Biochemist: How does a nanobody grip a surface where aromatic rings lie among charged and polar side chains? It has to cover the rings without stranding groups that need hydrogen bonds. That is the problem posed by our target, a phage ABA sandwich domain-containing protein from Paenibacillus.

The target sequence is: MRAKKMTDQYLTSKLADLMGFEYFEQKAPPHNFVIKREDGSSDWFIPCSEYNHVKESEDKALDVDQIGYLAHLTYATGHSYHEGLTYDTAEAMLRATPRQRAEAAYMTLKGAQS

The starting nanobody is: QVQLVESGGGLVQPGGSLRLSCAASGFDFSGAQMSWVRQAPGEGFEWVSSIGPDGEVYDGDSAKGRFTTSRDDAKNTLYLQMSNLQPEDTGVYYCATSEDLGRGSPSFSWGQGTQVTVSS

Structure prediction before any mutation:
Amino acid sequence: MRAKKMTDQYLTSKLADLMGFEYFEQKAPPHNFVIKREDGSSDWFIPCSEYNHVKESEDKALDVDQIGYLAHLTYATGHSYHEGLTYDTAEAMLRATPRQRAEAAYMTLKGAQS
Amino acid sequence: QVQLVESGGGLVQPGGSLRLSCAASGFDFSGAQMSWVRQAPGEGFEWVSSIGPDGEVYDGDSAKGRFTTSRDDAKNTLYLQMSNLQPEDTGVYYCATSEDLGRGSPSFSWGQGTQVTVSS
């Protein structure tokens, strides 16, 4: 299933799985995912809306497959995979929303599992 | 520091009942949202329920119709009354709390859990 077609909730759960997080979805206000850290602490995980939450997944995706992540991010911003790095695609990536970054991170990490 | 201690787990037959308790200390219990979370063997965490500081209860799918969450602020204790237990309810049940330790950065603290085993 392509990340663009996922709901924020579904994409968040799939991304948390790929990150290897222990987590649950709290369906009480504020209706967010909660991840459990190895040090025993817990954090909210809202990668589709919060830059500081998606950054961890983006960093892992870049570490795993830099070229793949940039291609997926380009695609997530509405450009073609084959456009490469241009001033237009670079600007689109810099302006990318948390949701678009989460889509790219998911596609990159999912591809690396195989 | 925050301490959460669950108790009341045990072995029951299908259809049975258990009451879990969570003794809380080290934070403002009466102002906190409290949650029950469970983990079956070899599976991920599942949210069971939450209860807010003014008593609002939110039930997950597994709790709806069978489990009742309550709190006693005078005793700093969270409760989970479970009825009509089935084998799929087997797991470790954790008490958790979320606290806003900074603006927009809440965290959760977890207890060590209490084992519930439902088998014939």
């Amino acid at each position: 299933m392509r990340a663009k077609k996922m709901t924020d909730q579904y994409l968040t759960s799939k991304l948390a799985d790929l990150m290897g997080f222990e987590y649950f979805e709290q369906k009480a206000p504020p209706h967010n995912f909660v991840i459990k850290r190895e040090d025993g602490s817990s954090d909210w995980f809202i990668p589709c809306s919060e830059y500081n939450h998606v950054k961890e997944s983006e960093d892992k995706a870049l570490d795993v497959d830099q070229i793949g992540y940039l291609a997926h991010l380009t695609y997530a911003t509405g450009h073609s995979y084959h456009e490469g790095l241009t001033y237009d695609t670079a600007e689109a990536m810099l302006r990318a929303t948390p949701r678009q970054r989460a889509e790219a991170a998911y596609m990159t990490l999912k591809g690396a599992q195989s | 520091q925050v301490q959460l201690v669950e108790s009341g787990g045990g072995l029951v037959q299908p259809g049975g009942s258990l009451r879990l308790s969570c003794a809380a200390s080290g934070f403002d219990f009466s102002g906190a949202q409290m949650s029950w979370v469970r983990q079956a063997p070899g599976e991920g965490f599942e949210w069971v329920s939450s209860i807010g500081p003014d008593g609002e209860v939110y039930d997950g799918d597994s709790a709806k119709g069978r489990f009742t969450t309550s709190r006693d602020d005078a005793k700093n204790t969270l409760y989970l009354q479970m009825s009509n237990l089935q084998p799929e309810d087997t797991g470790v049940y954790y008490c958790a709390t979320s606290e806003d330790l900074g603006r927009g950065s809440p965290s959760f603290s977890w207890g060590q859990g209490t084992q519930v085993t439902v088998s014939s």

Structural biologist: Every structure and binding outcome here is computed rather than measured. Numbering runs sequentially along each chain, not by an antibody scheme. Each round mutates the best binder so far, the template.

Biochemist: We begin with p.Ser35Gly and p.Pro106Glu. In CDR1, Ser35 hydrogen-bonds to target Gln26; in CDR3, Pro106 rests on target Trp44. The pair would impair recognition. True?

Structural biologist: True, predicted recognition is far worse, with no reliable binding arrangement. Losing the hydroxyl or putting a charge against the ring could be responsible.

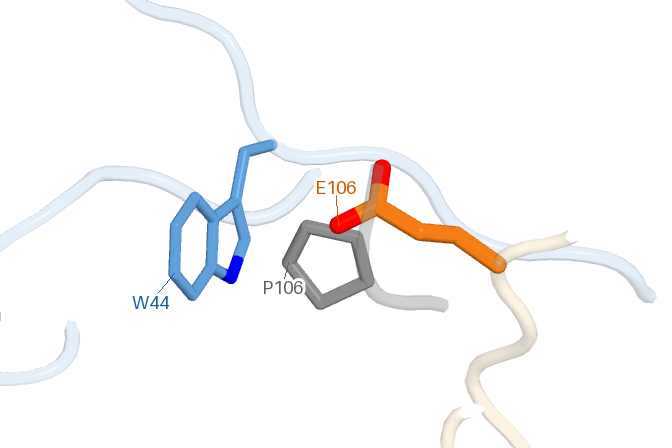
The p.Pro106Glu site, overlaid on the template's pose, shows the old side chain in gray, the new in orange and target Trp44 in blue. Each close-up shows one of several predicted models, with close polar atoms joined by dashes; a bond that most other predictions lack is treated as absent in the text.

Biochemist: Which way does binding move with p.Ser35Gln, p.Pro106Asp and p.Phe108Trp? Phe108, in CDR3, lies against target Phe24, Val34 and Ser42.

Structural biologist: Downward in the prediction, and the binder's placement is uncertain. Extra bulk or charge may interfere, but the effects can't be separated.

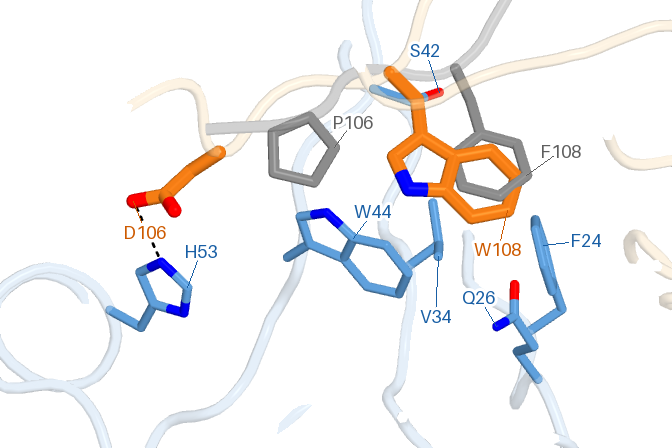
Mutations p.Phe108Trp and p.Pro106Asp appear with target Phe24, Val34, Ser42 and Trp44.

Biochemist: Are p.Ser50Val, p.Tyr58Glu and p.Phe108Ser neutral together? In CDR2, Ser50 grazes target Gln26 and Ala28, while Tyr58 covers target Ala28 and Pro29.

Structural biologist: No, they're predicted to be severely detrimental. No convincing complex forms, plausibly because removing the aromatic rings strips away nonpolar packing surface.

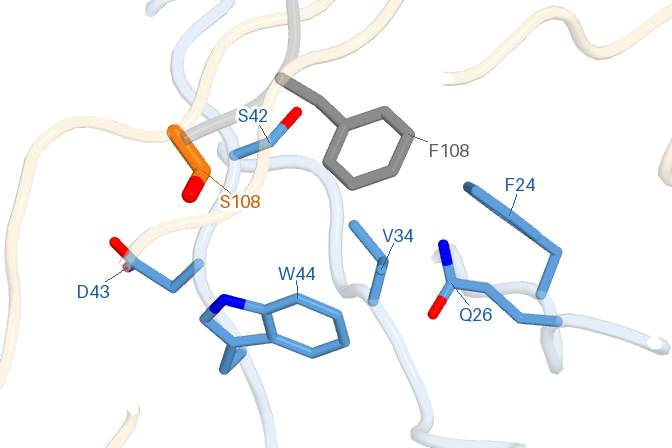
Mutation p.Phe108Ser appears with target Phe24, Val34, Ser42 and Trp44.

Biochemist: Can p.Ser35Asn with p.Tyr58Val, changing the partners of target Gln26, Ala28 and Pro29, out-bind the template?

Structural biologist: No, it's predicted to fall short, and its contacts are uncertain. Valine may lack the ring's reach, or asparagine may fit poorly.

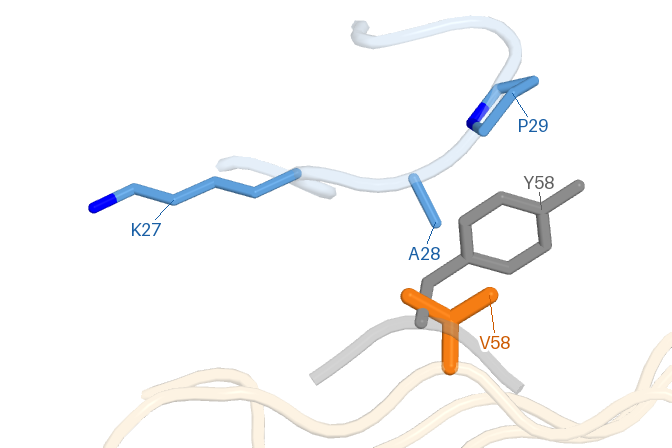
Mutation p.Tyr58Val is shown with target Lys27, Ala28 and Pro29.

Biochemist: Combining p.Ser50Arg, p.Tyr58Phe and p.Phe108Thr, at those same CDR2 and CDR3 contacts, would impair recognition. True?

Structural biologist: True, and badly: the prediction finds no dependable pose. Arginine may crowd the interface and threonine underfill it, so we can't judge whether tyrosine's hydroxyl matters.

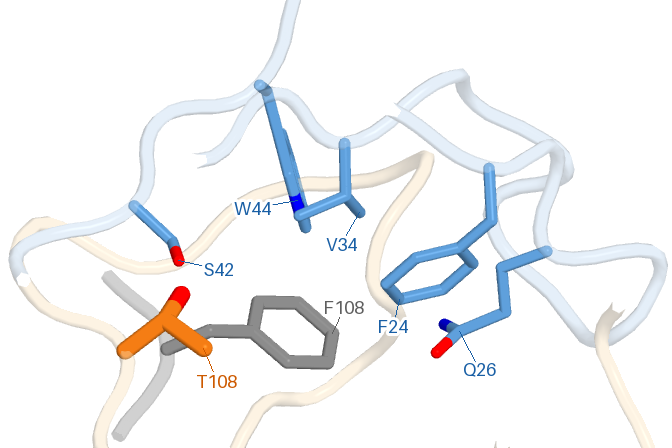
Mutation p.Phe108Thr is overlaid on the template's pose, with target Phe24, Val34 and Ser42.

Biochemist: In which direction do p.Pro106Ala and p.Ser107Lys take binding? The proline sits on target Trp44, and the serine brushes target Ser42.

Structural biologist: Upward: predicted binding improves, and this becomes the template. Ala106 keeps the Trp44 contact, and its backbone hydrogen-bonds to target Asp43; Lys107 has no lasting partner. Binder Asp100 now meets target Trp44, the Gly104 backbone bonds to target His53, and Phe108 trades target Phe24 for Asp43. Replacing proline frees a backbone NH and may let the loop settle, though neither mutation is tested alone.

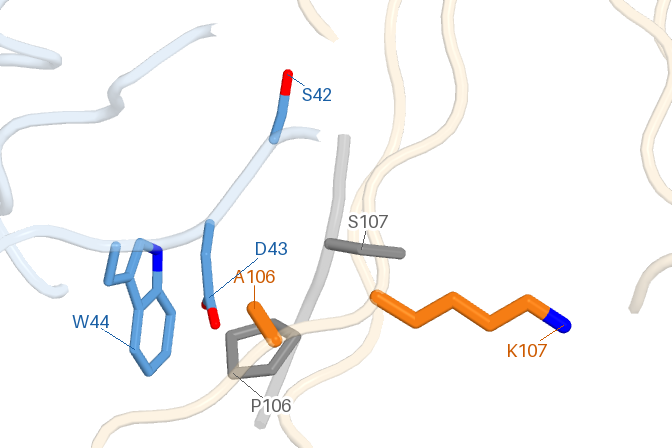
Mutations p.Pro106Ala and p.Ser107Lys appear with target Ser42, Asp43 and Trp44.

Biochemist: Is p.Arg103Asn neutral? That CDR3 arginine only skims target Glu50 and Asn52.

Structural biologist: No, it's predicted to be detrimental. Asparagine skims the same residues, so contacts don't explain it. Longer-range attraction to the glutamate may be lost.

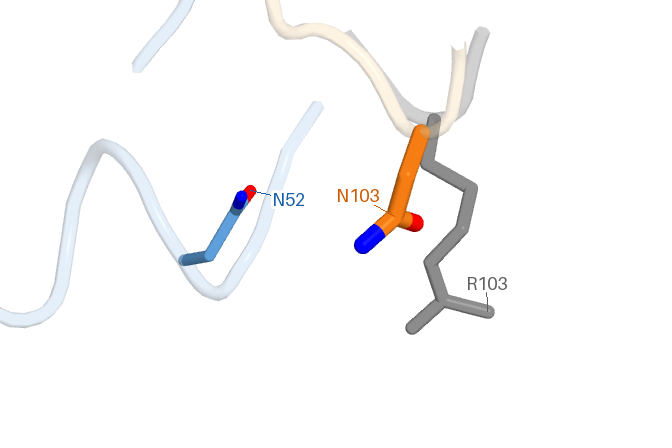
Mutation p.Arg103Asn is drawn with target Asn52.

Biochemist: Can p.Ala32Tyr with p.Gly104Tyr beat the template? Ala32, in CDR1, has no regular partner; Gly104 makes the backbone bond to target His53.

Structural biologist: No, modelled binding falls short. Tyr32 stays unengaged, and Tyr104 leans on target Glu50 instead. Binder Phe108 gains a backbone bond to target Ser42, but both it and Ala106 lose target Asp43, suggesting that added bulk displaces the loop.

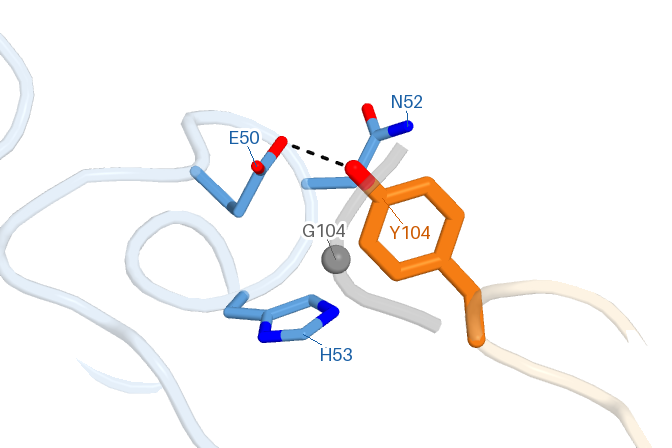
Mutation p.Gly104Tyr appears with target Glu50, Asn52 and His53, the old binder overlaid on the new pose.

Biochemist: Binder Ser35 now only grazes target Gln26. Making p.Ser35Leu would impair recognition. True?

Structural biologist: Not true; predicted recognition improves, and leucine joins the template. It packs against target Phe24 and Gln26. This position apparently suits a sizeable nonpolar side chain, which glycine, glutamine and asparagine don't supply.

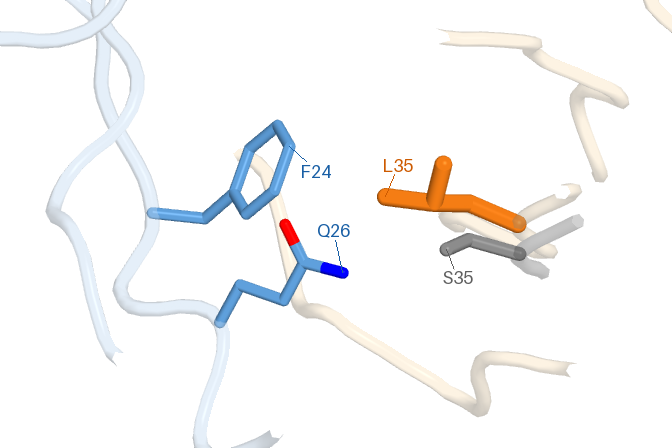
Mutation p.Ser35Leu is shown with target Phe24 and Gln26.

Biochemist: Ser98, in CDR3, has no persistent target contact. Which way does p.Ser98Gln move binding?

Structural biologist: Neither way appreciably in the prediction, so serine stays. Glutamine hydrogen-bonds to target Gln26 and Trp44 and lies against the latter. Those bonds may merely repay the cost of shedding water and immobilizing a flexible side chain.

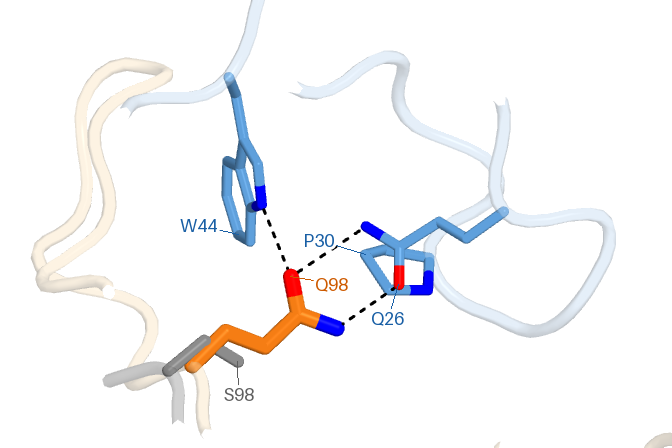
Mutation p.Ser98Gln appears with target Gln26, Pro30 and Trp44.

Biochemist: Is p.Tyr58Met, replacing the ring over target Ala28 and Pro29, neutral by itself?

Structural biologist: No, it's predicted to be highly detrimental, leaving no trustworthy pose. Hydrophobicity alone seems insufficient. Flat rings stack well on proline, and flexible methionine probably can't reproduce that fit.

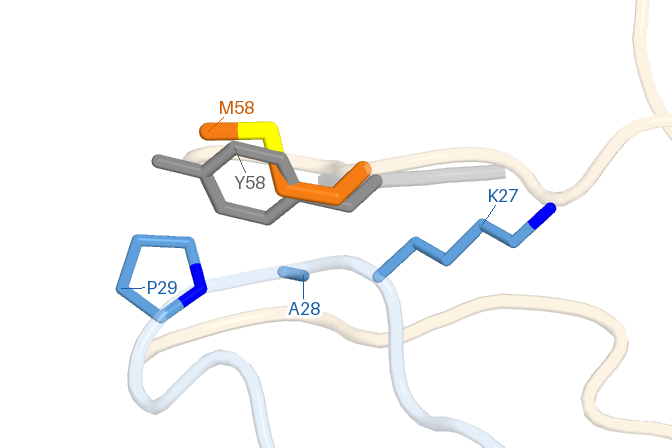
Mutation p.Tyr58Met is drawn with target Lys27, Ala28 and Pro29.

Biochemist: Can p.Tyr58Gly, p.Gly104Leu and p.Phe108Leu out-bind the template? The tyrosine and glycine have the partners we've discussed; Phe108 now touches target Val34, Ser42, Asp43 and Trp44.

Structural biologist: No, predicted binding falls far short, with no settled placement. Losing Tyr58 could suffice, so the leucines' effects remain unclear.

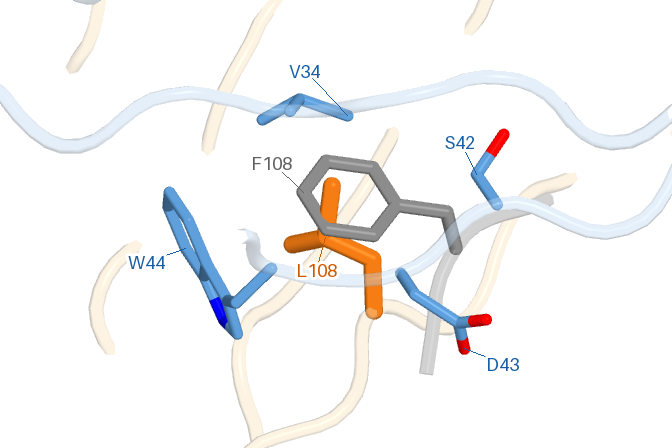
Mutation p.Phe108Leu appears with target Val34, Ser42, Asp43 and Trp44.

Biochemist: In CDR3, Gly102 lacks a steady partner, while Gly104 bonds to target His53. Together, p.Gly102Ser and p.Gly104Ser would impair recognition. True?

Structural biologist: True, modelled recognition suffers greatly. Ser102 just brushes target Trp44, and Ser104 grazes target Glu50, Asn52 and His53. Binder Asp100 loses its Trp44 packing, and Ser105 and Ala106 lose their bonds to target Asp43. In this sequence, the serines seem to unseat the loop.

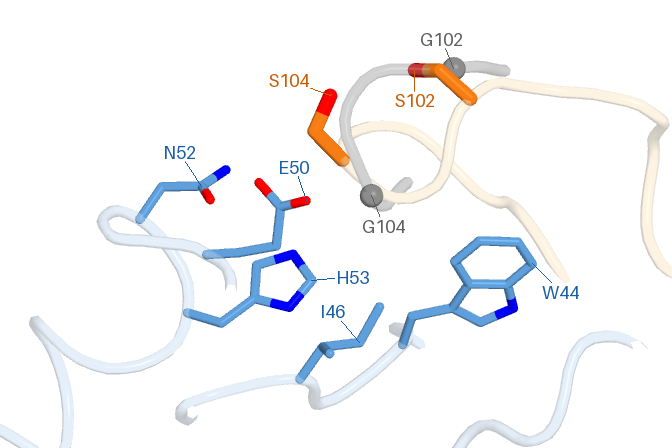
Mutations p.Gly102Ser and p.Gly104Ser appear with target Trp44, Glu50, Asn52 and His53.

Biochemist: What direction does binding take with p.Asp100Gly and p.Arg103Ser? The aspartate rests on target Trp44, and the arginine skims target Glu50.

Structural biologist: Sharply downward, as computed. Both replacements only graze target Trp44, and binder Ser105 and Ala106 again let go of target Asp43. Position 100 may help brace the loop, although losing arginine could also contribute.

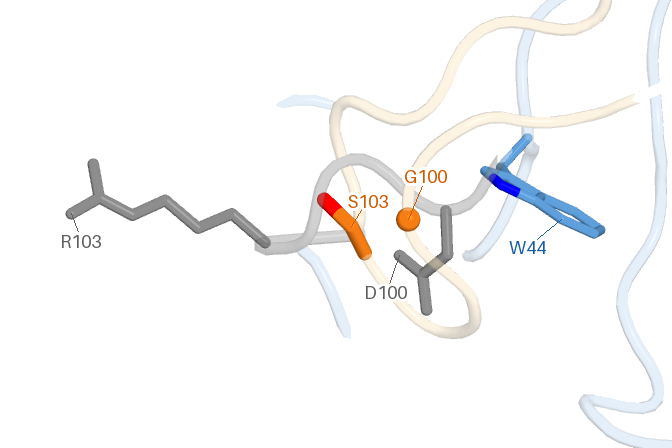
Mutations p.Asp100Gly and p.Arg103Ser are shown with target Trp44.

Biochemist: Is p.Gln33Arg with p.Asp100Leu and p.Arg103Gly neutral? Besides those same loop residues, it replaces CDR1's Gln33, which hydrogen-bonds to the backbone of target Pro29.

Structural biologist: No, it's predicted to be very detrimental. Arg33 preserves that bond, but Leu100 hardly reaches target Trp44, the loop's bonds to target Asp43 disappear, and binder Trp110 leaves target Lys36. That points tentatively to the CDR3 mutations.

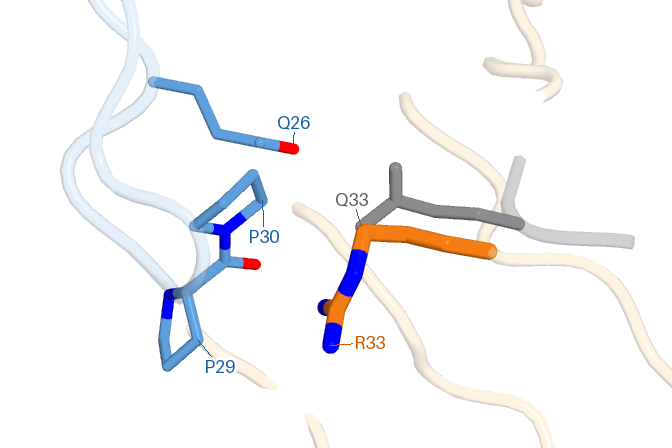
Mutation p.Gln33Arg appears with target Gln26, Pro29 and Pro30.

Biochemist: Can p.Asp100Gln, p.Gly102Ser and p.Gly104Ser, revisiting the contacts with target Trp44 and His53, out-bind the template?

Structural biologist: Yes, they're predicted to, and all three carry forward. Gln100 lies against target Trp44, which Ser102 brushes. Ser104 packs against target Glu50 and keeps the backbone bond to His53, though binder Gln33 loses its bond to target Pro29. The same serines fare badly with Asp100, so glutamine makes the difference here. Its longer, uncharged side chain may sit better on the ring and hold the loop in place.

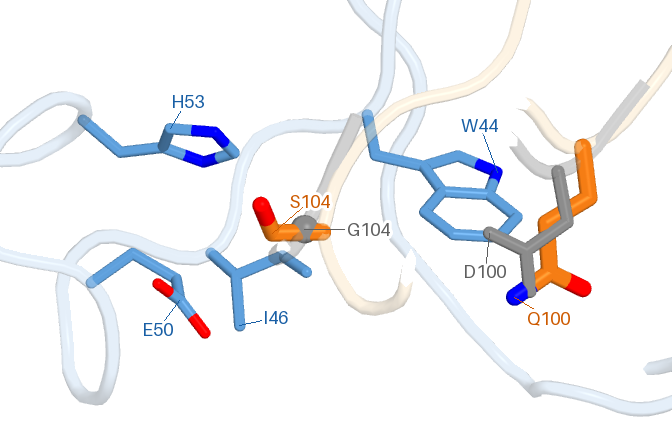
Mutations p.Asp100Gln and p.Gly104Ser appear with target Trp44, Ile46, Glu50 and His53.

Biochemist: Take p.Gln33Tyr, p.Ser50Phe and p.Phe108Tyr. Gln33 now grazes target Gln26 and Pro29, Ser50 hydrogen-bonds to target Gln26, and Phe108 keeps its patch around target Val34. These would impair recognition. True?

Structural biologist: True, predicted recognition is much poorer. Yet Tyr108 hydrogen-bonds to target Gln26 and Trp44, Phe50 meets target Ala28, and binder Asp61 gains a salt bridge to target Lys27. Meanwhile Tyr33 is unengaged, and target Gln26 loses both the Ser50 bond and Leu35 packing. Disruption there may outweigh the new contacts.

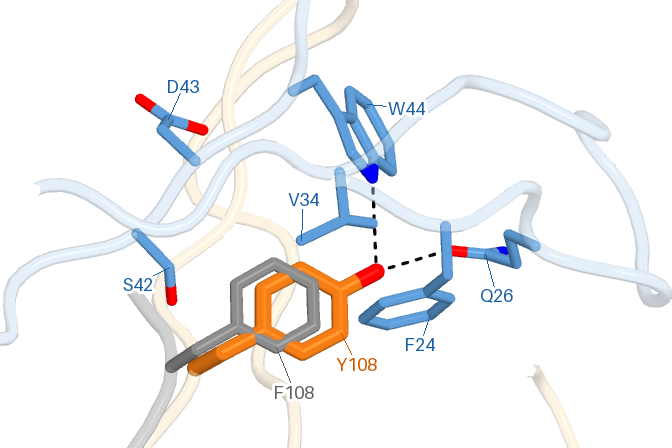
Mutation p.Phe108Tyr is drawn with target Gln26, Val34, Ser42 and Trp44.

Biochemist: Binder Ser102 lightly touches target Trp44. Does p.Ser102Thr shift binding up or down?

Structural biologist: There's essentially no predicted shift, so the template stands. Threonine touches just as lightly. Binder Gln33 regains its bond to target Pro29 while Ser105 loses its bond to target Asp43, perhaps an even trade.

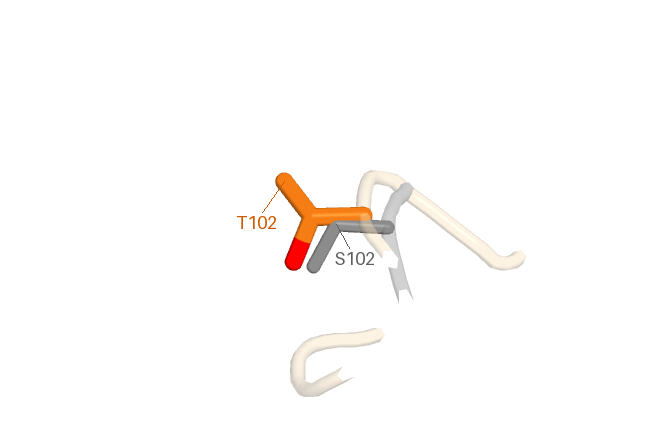
Mutation p.Ser102Thr is shown with no target residue close enough to draw.

Biochemist: Is p.Gly52Leu neutral? That CDR2 glycine has no consistent target contact.

Structural biologist: Yes, about neutral in the prediction, and it isn't kept. Leucine finds no partner either, so it probably sits clear of the interface.

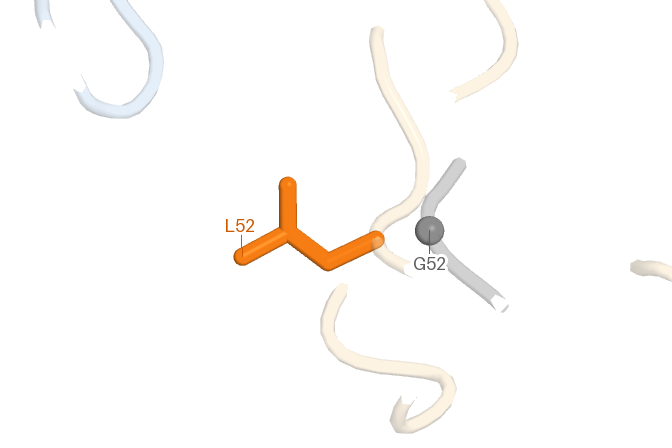
Mutation p.Gly52Leu appears without any target residue in drawing range.

Biochemist: Which design comes out best overall?

Structural biologist: The one carrying p.Ser35Leu, p.Asp100Gln, p.Gly102Ser, p.Gly104Ser, p.Pro106Ala and p.Ser107Lys. Its predicted binding is far better than the starting nanobody's, and its interface is confidently modelled.

Its sequence is: QVQLVESGGGLVQPGGSLRLSCAASGFDFSGAQMLWVRQAPGEGFEWVSSIGPDGEVYDGDSAKGRFTTSRDDAKNTLYLQMSNLQPEDTGVYYCATSEQLSRSSAKFSWGQGTQVTVSS

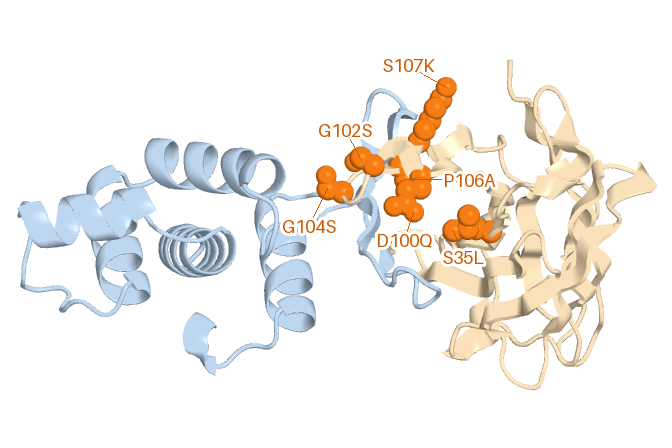
The final complex shows the target in pale blue and the binder in pale orange, with side chains that differ from the start as orange spheres.

Biochemist: So what does this target want from a binder?

Structural biologist: The predictions favor nonpolar cover for target Phe24, from binder Leu35 and the framework's Val37, Phe45, Trp47 and Trp110, though those framework positions are never varied. They favor Tyr58 over target Ala28 and Pro29, and probably Phe108 against target Val34 and Ser42 through Trp44, although position 108 never changes alone. For polar partners, the small Ser50 serves target Gln26, and Gln39 serves target Glu22.

In CDR3, they favor a loop whose backbone can hydrogen-bond: Ala106 to target Asp43, supported by Ser105, and a small residue at 104 to target His53. Serines at 102 and 104 are favored when Gln100 accompanies them against target Trp44, and Arg103 is worth keeping despite its faint contact. They argue against removing the rings at 58 and 108 and, less certainly, against acids at 106 or bulk at 50 and 104. They also disfavor adding contacts at the expense of the existing fit around target Gln26 and Asp43.